# A minibinder and its variants against a bacterial nucleotidyl transferase domain-containing protein

Target sequence: MMAVLLAGGLGTRLRPYTMTIPKPLLPLGDKATMEIVLGQLAAQRFTDVVITLGHMPDLVKAMLGDGARFGLRIRYVIEDQPLGTAGSLRLVDNLGLLDDTFLVMNGDLLTTIDYGGLVREQHDRREAATVVLTRRDVAIDYGVVYVDDDGNLDRYDEKPVLHHHVSTGVYALDRAVVQHVPAGRFDMPDLVRALVAAGDGVHCHITQEYWQDIGRFDDYQRASADFVADPGRFLPDATPSAS

Starting binder, 94 residues: SKKEELIRKLEEVAKDKNYSILAKYIIALVNINKGIDFAEWILNAYLNSEDKDKALLEAIEQLIKDVGDDKDLQIMARFLYELFKFEAEKRRKQ

The predicted pose of the binder on its target:
Amino acid sequence: MMAVLLAGGLGTRLRPYTMTIPKPLLPLGDKATMEIVLGQLAAQRFTDVVITLGHMPDLVKAMLGDGARFGLRIRYVIEDQPLGTAGSLRLVDNLGLLDDTFLVMNGDLLTTIDYGGLVREQHDRREAATVVLTRRDVAIDYGVVYVDDDGNLDRYDEKPVLHHHVSTGVYALDRAVVQHVPAGRFDMPDLVRALVAAGDGVHCHITQEYWQDIGRFDDYQRASADFVADPGRFLPDATPSAS
Amino acid sequence: SKKEELIRKLEEVAKDKNYSILAKYIIALVNINKGIDFAEWILNAYLNSEDKDKALLEAIEQLIKDVGDDKDLQIMARFLYELFKFEAEKRRKQ
Repeated sequence: MMAVLLAGGLGTRLRPYTMTIPKPLLPLGDKATMEIVLGQLAAQRFTDVVITLGHMPDLVKAMLGDGARFGLRIRYVIEDQPLGTAGSLRLVDNLGLLDDTFLVMNGDLLTTIDYGGLVREQHDRREAATVVLTRRDVAIDYGVVYVDDDGNLDRYDEKPVLHHHVSTGVYALDRAVVQHVPAGRFDMPDLVRALVAAGDGVHCHITQEYWQDIGRFDDYQRASADFVADPGRFLPDATPSAS
Repeated sequence: SKKEELIRKLEEVAKDKNYSILAKYIIALVNINKGIDFAEWILNAYLNSEDKDKALLEAIEQLIKDVGDDKDLQIMARFLYELFKFEAEKRRKQ
């Protein structure tokens, strides 16, 4: 099985701090985020990983190497300009590096998602894509008021909880979907919308697994604390390296 | 060689969980022939100081001032400073 890890662009700024952070290098405890992801993929019988890079590619390559220490083969694809998350896939496909069915995910996630299961499920399903979703509840600590066209109070929701399915940035794809990606900047949501508009099958996989986007400092702190508290939850074979 | 000796010493630093991620990043820089002077400064601060957190923060801060026009090294040094300052503050509270 093969995966594409999307780590292109200029890097991530963690608010409220002014740091510009290469996504693959953001540490969770004593490991870079991408080291954890690579360990998870290896444990789930992935053999080949393509990493798309934009910011500080030589340093990222030096940190992660050729993949041998993870039991993986890593290929790096360098973006000269931000192509968006789907535009990066077109670049990878132009180099002939994609399998017929593959995982694609953002490079800045901490999850317990069964990535191998997703790829097998997508392979067995004759649909274009699987989008992994999680439930997100949003509490509003105020009364939410809806006003009609005449300026009258229509509805009053006191401290409502909104329920949504949000995209996790994890996908399993048929390689043929890349033909929907135009030249220039194109993001994974744009690709999903293009597939739906074309009438192609898009399966929604709703997960209850741990999922944390580390793009905000509070989310990063939580992810770091959760990894440090229970590394075996994320890396079940994670005994300390003898090195 | 000087490069190989620095890496070996930094690998010993990497066994200390409080400084492991810092050591890994410095090893990566040395492997691409950047930051050899930075690695020497970090090793010296780690090995020769009673208050390693203070000494390492001061060494990183001084290197940010001295790094010239290598943009990659500037960004990495600033990243390491902010990250290490946060981790050092956590250790002080424990």

The site on the target combined loop residues, including Ile21, Leu25 and Pro27, with a hydrophobic stretch formed by Met56, Leu59 and Met63. Asp30, Lys31 and Glu35 added a charged patch. The binder met this surface with its second and fifth helices.

Every structure and binding outcome described here was predicted by computation, and none was measured. Each step was compared with the template, meaning the best design up to that point.

## Step 1: L83W

Leu83, in the binder's fifth helix, rested against target Pro27. With tryptophan in its place, the design came out far ahead in the prediction and became the template.

Trp83 kept Pro27 and also reached target Tyr17, while binder Glu82 gained a hydrogen bond to the backbone of target Thr18. Broad aromatic faces suit proline and tyrosine rings, so the indole probably covered surface that leucine could not span.

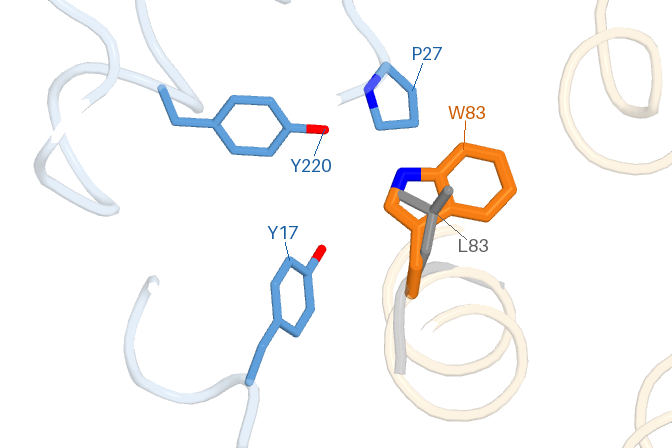
L83W, with the old side chain in gray, the new one in orange, and target Tyr17, Pro27 and Tyr220 in blue. Only one of the repeated predictions is pictured each time, with dashes for its possible hydrogen bonds; the text goes by what most predictions agree on, which may be fewer bonds.

## Step 2: K17R

Lys17, in a binder loop, only grazed target Asp30. A swap to arginine left predicted binding about the same, and the template stood. Arginine made equally faint contact, so the form of the positive charge seemed to matter little.

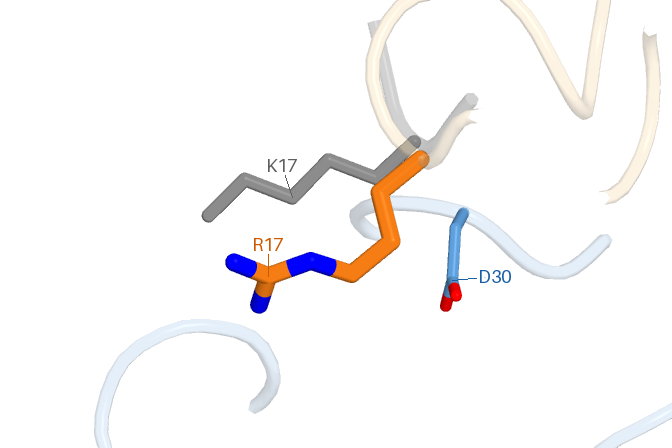
K17R beside target Asp30.

## Step 3: F79L

Phe79, in the fifth helix, lay among target Tyr17, Ile21, Leu26 and Pro27. The leucine variant was a far poorer predicted binder and was set aside.

Leu79 retained target Ile21 and Leu26 but lost Tyr17 and Pro27. Hydrophobicity alone was apparently insufficient without the reach and flat face of the ring, and contacts gained elsewhere did not compensate.

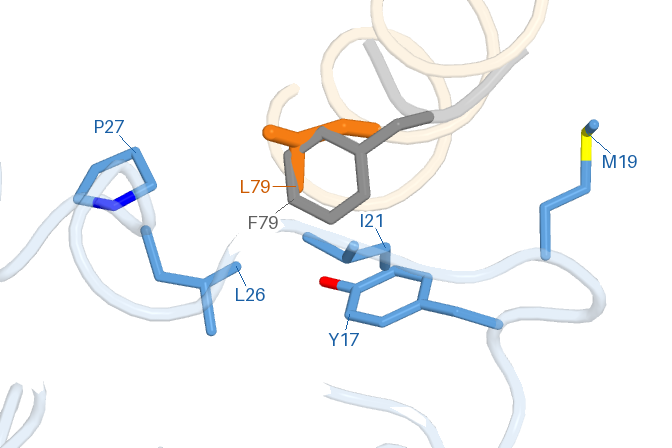
F79L among target Tyr17, Met19, Ile21, Leu26 and Pro27.

## Step 4: I21R and L29M

In the binder's second helix, Ile21 touched target Pro27, Asp30 and Lys31, while Leu29 brushed target Leu59. Together, the swaps to arginine and methionine were expected to reduce affinity greatly, and neither was kept.

Arg21 formed a salt bridge with target Glu35 and a hydrogen bond to the Asp30 backbone, but binder Lys24 lost those same interactions. Met29 stayed marginal. Arginine may simply have displaced its neighbor while bringing charge onto a partly nonpolar surface, although neither swap was tested alone.

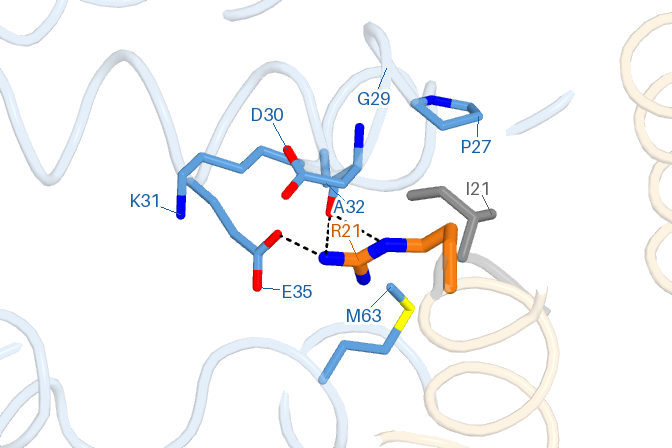
I21R near target Pro27, Asp30, Lys31 and Glu35.

## Step 5: F79Q

Glutamine replaced binder Phe79, whose ring contacted target Tyr17, Ile21, Leu26 and Pro27. By the score, the result was far inferior to the template.

Gln79 held only target Ile21, and binder Glu82 lost its hydrogen bonds and packing with target Thr18. A polar amide probably suited this hydrophobic pocket poorly, loosening the adjacent contacts as well.

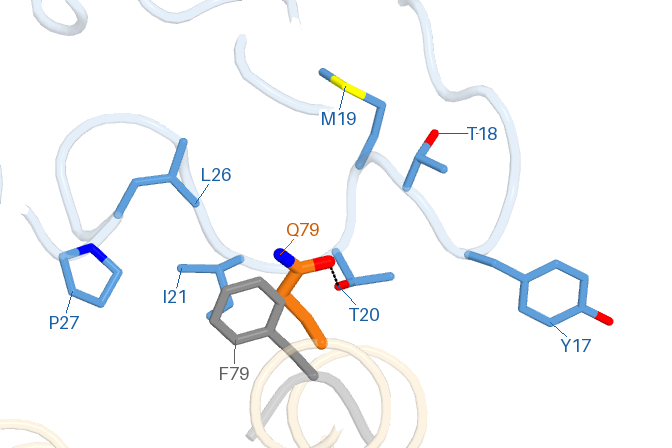
F79Q with target Tyr17, Thr18, Ile21, Leu26 and Pro27.

## Step 6: N31K and I60L

Binder Asn31, in the second helix, became lysine, and Ile60, in the fourth, became leucine. Neither original residue had a lasting contact with the target. The pair came out ahead in the prediction, and both swaps entered the template.

Binder Lys31 just reached target Ala62, and Leu60 remained off the interface. Binder Leu29 and Ile32 both settled against target Leu59. A small adjustment of helix packing could explain the gain, but the credit could not be assigned to either swap.

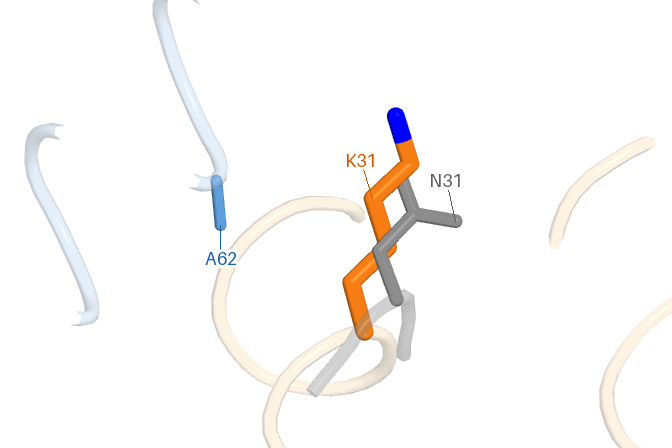
N31K beside target Ala62.

## Step 7: F86S

Phe86, late in the fifth helix, leaned on target Phe217 and Gln221. Serine there scored about level with the template and was not adopted.

Ser86 made no stable contact with the target. Since a whole ring could be removed at no evident cost, its contacts probably contributed little.

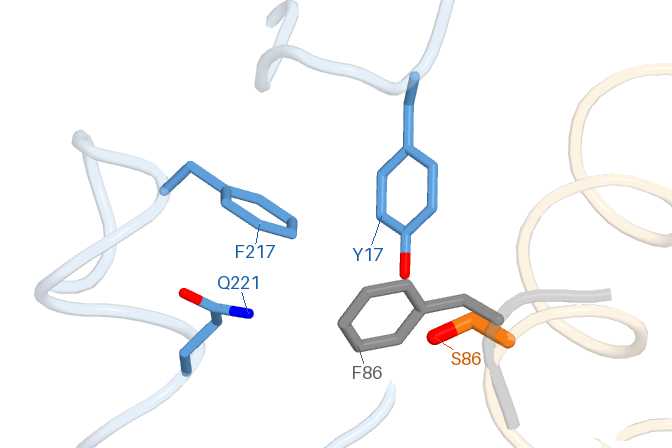
F86S with target Tyr17, Phe217 and Gln221.

## Step 8: F86N

The same Phe86, still against target Phe217 and Gln221, was next swapped for asparagine. This was expected neither to help nor to hurt, and phenylalanine stayed. Asn86 merely skimmed target Tyr17, again suggesting a peripheral position.

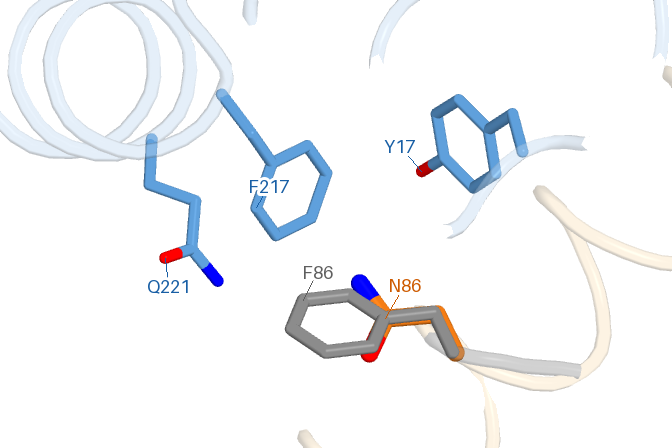
F86N with target Tyr17, Phe217 and Gln221.

## Step 9: Y25I and F79T

Binder Tyr25, in the second helix, touched target Leu25, Pro27 and Met63 and hydrogen-bonded to the Leu25 backbone. Phe79 occupied its pocket between target Tyr17, Ile21, Leu26 and Pro27. With isoleucine and threonine in their places, the design fell far behind in the prediction and was dropped.

Ile25 kept only Met63. Thr79 touched target Ile21 and bonded to the Thr20 backbone, while binder Glu82 let go of target Thr18. The other swaps at position 79 suggested that losing that ring could suffice for such a fall, so the separate cost of Y25I remained unknown.

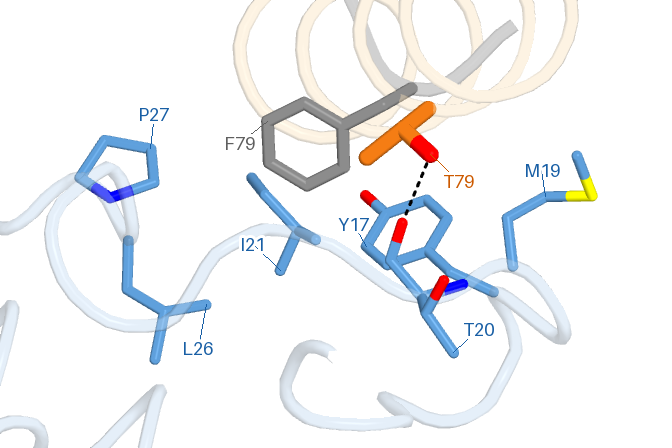
F79T among target Tyr17, Thr20, Ile21, Leu26 and Pro27.

## Step 10: K24R

Lys24, in the second helix, formed a salt bridge with target Glu35, bonded to the Asp30 backbone and touched Met63, all close to the like charge of target Lys31. Arginine made no appreciable difference to predicted affinity, so lysine remained.

Arg24 preserved the favorable interactions but lay near target Arg69 instead of Lys31. It seemed to trade one repulsion for another.

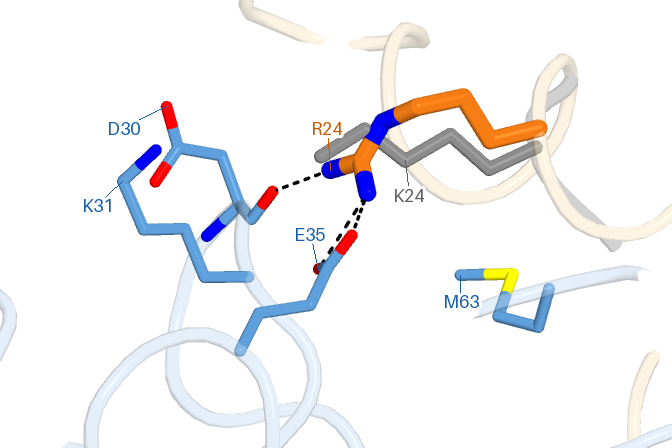
K24R with target Asp30, Lys31, Glu35 and Met63.

## Step 11: I21L

Binder Ile21, lying against target Pro27, Asp30 and Lys31, was swapped for its isomer leucine. The variant was a better predicted binder and became the template.

Leu21 kept those partners and added target Ala32. Nearby, binder Lys24 moved against target Glu35, giving up Met63 and its bond to the Asp30 backbone. Branching farther from the main chain may have fitted the target loop better, although the mixed gains and losses left the cause uncertain.

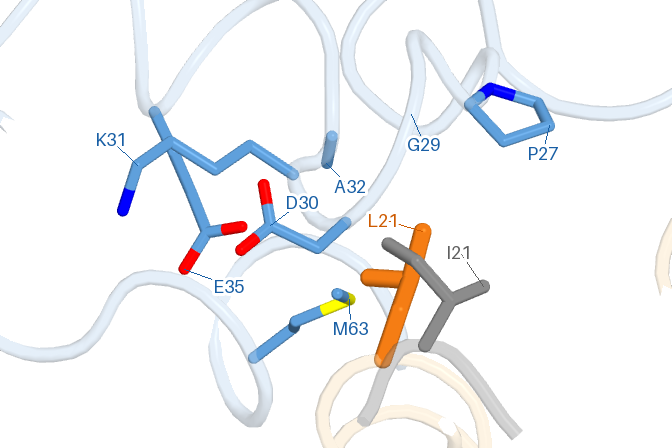
I21L against target Pro27, Asp30, Lys31 and Ala32.

## Step 12: W83K

Binder Trp83 spanned target Tyr17 and Pro27. A swap to lysine was expected to hurt binding, and tryptophan was retained.

Lys83 still reached both residues, but binder Leu21 lost contact with target Lys31 and Ala32. A thin, flexible, charged chain probably covered the two rings less well than an indole, even with the same partners.

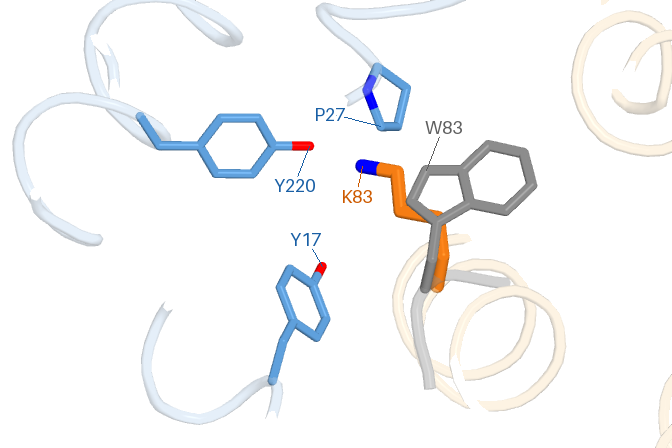
W83K with target Tyr17, Pro27 and Tyr220.

## Step 13: I75W

Ile75, in the fifth helix, sat against target Met19 and Met56. The tryptophan variant was inferior by the score and was not carried forward.

Trp75 kept Met19 but exchanged Met56 for target Thr20. The indole may have been too bulky to lie between the methionines, where a compact aliphatic group fitted.

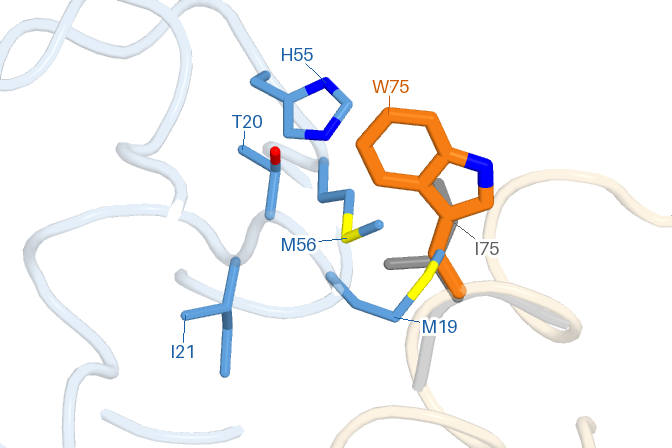
I75W near target Met19, Thr20, Ile21, His55 and Met56.

## Step 14: F86E

In the current template, binder Phe86 rested on target Pro16. Glutamate at this position finished about even in the prediction, leaving the template unchanged. Glu86 also touched Pro16, and the tolerance of a charge fitted a largely exposed position.

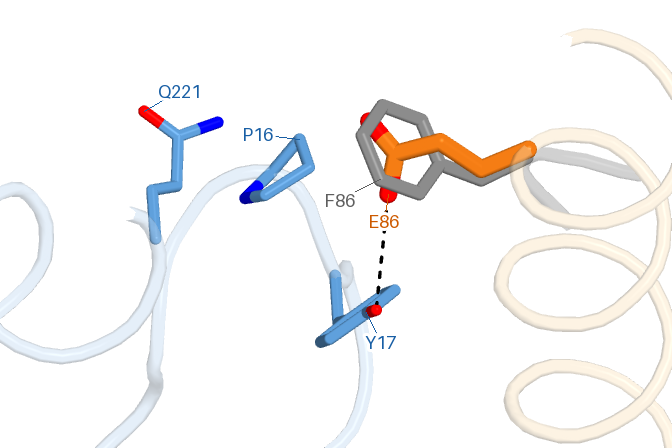
F86E with target Pro16, Tyr17 and Gln221.

## Step 15: D72M

Asp72, early in the fifth helix, contacted target Met56. The methionine variant was neither a better nor a poorer predicted binder, and aspartate was kept. Met72 reached target Leu59 as well as Met56, and the contacts did not explain why this brought no benefit.

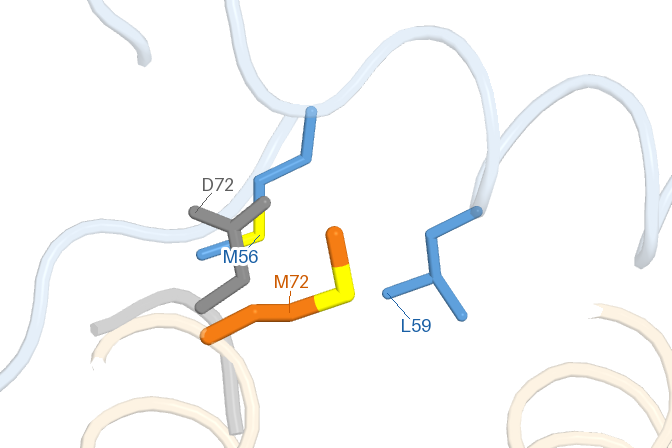
D72M beside target Met56 and Leu59.

## The final design

The best design was the template from step 11, carrying I21L, N31K, I60L and L83W. It came out far ahead of the start in the prediction, and its interface was modelled with confidence.

Final sequence: SKKEELIRKLEEVAKDKNYSLLAKYIIALVKINKGIDFAEWILNAYLNSEDKDKALLEALEQLIKDVGDDKDLQIMARFLYEWFKFEAEKRRKQ

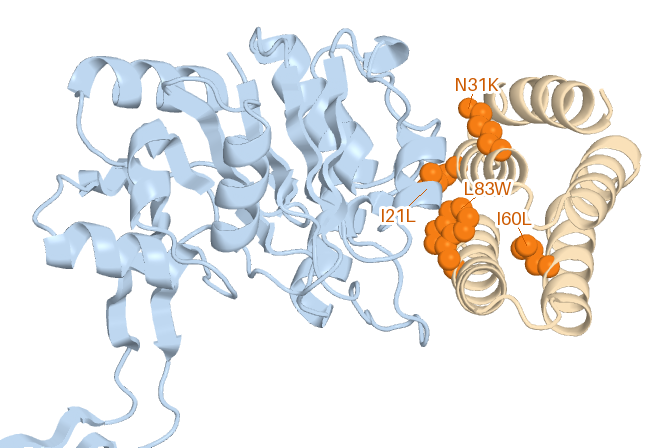
The whole final complex, with the target in pale blue, the binder in pale orange and the side chains that differ from the start as orange spheres.

## What this target wanted from a binder

Above all, the predictions favored two aromatic residues on the binder's fifth helix: phenylalanine at 79, against target Tyr17, Ile21 and Pro27, and tryptophan at 83, across Tyr17 and Pro27. Beside them, binder Glu82 hydrogen-bonded to target Thr18, while the aliphatic Ile75 and Met76 covered the patch around target Met56.

On the second helix, the predictions preferred leucine at 21 and accepted either lysine or arginine at 24, opposite target Glu35. Binder Tyr25 bonded to the backbone of target Leu25, and Ala28, Leu29 and Ile32 met the target helix bearing Leu59 and Met63, though their individual contributions were not isolated. Binder Lys31 and Leu60 were favored as a pair.

The changes to avoid, by these predictions, were a smaller or polar residue at 79, leucine or lysine at 83, tryptophan at 75, and arginine at 21 combined with methionine at 29. Position 86 tolerated varied chemistry, and positions 17 and 72 were indifferent to the one swap tried at each.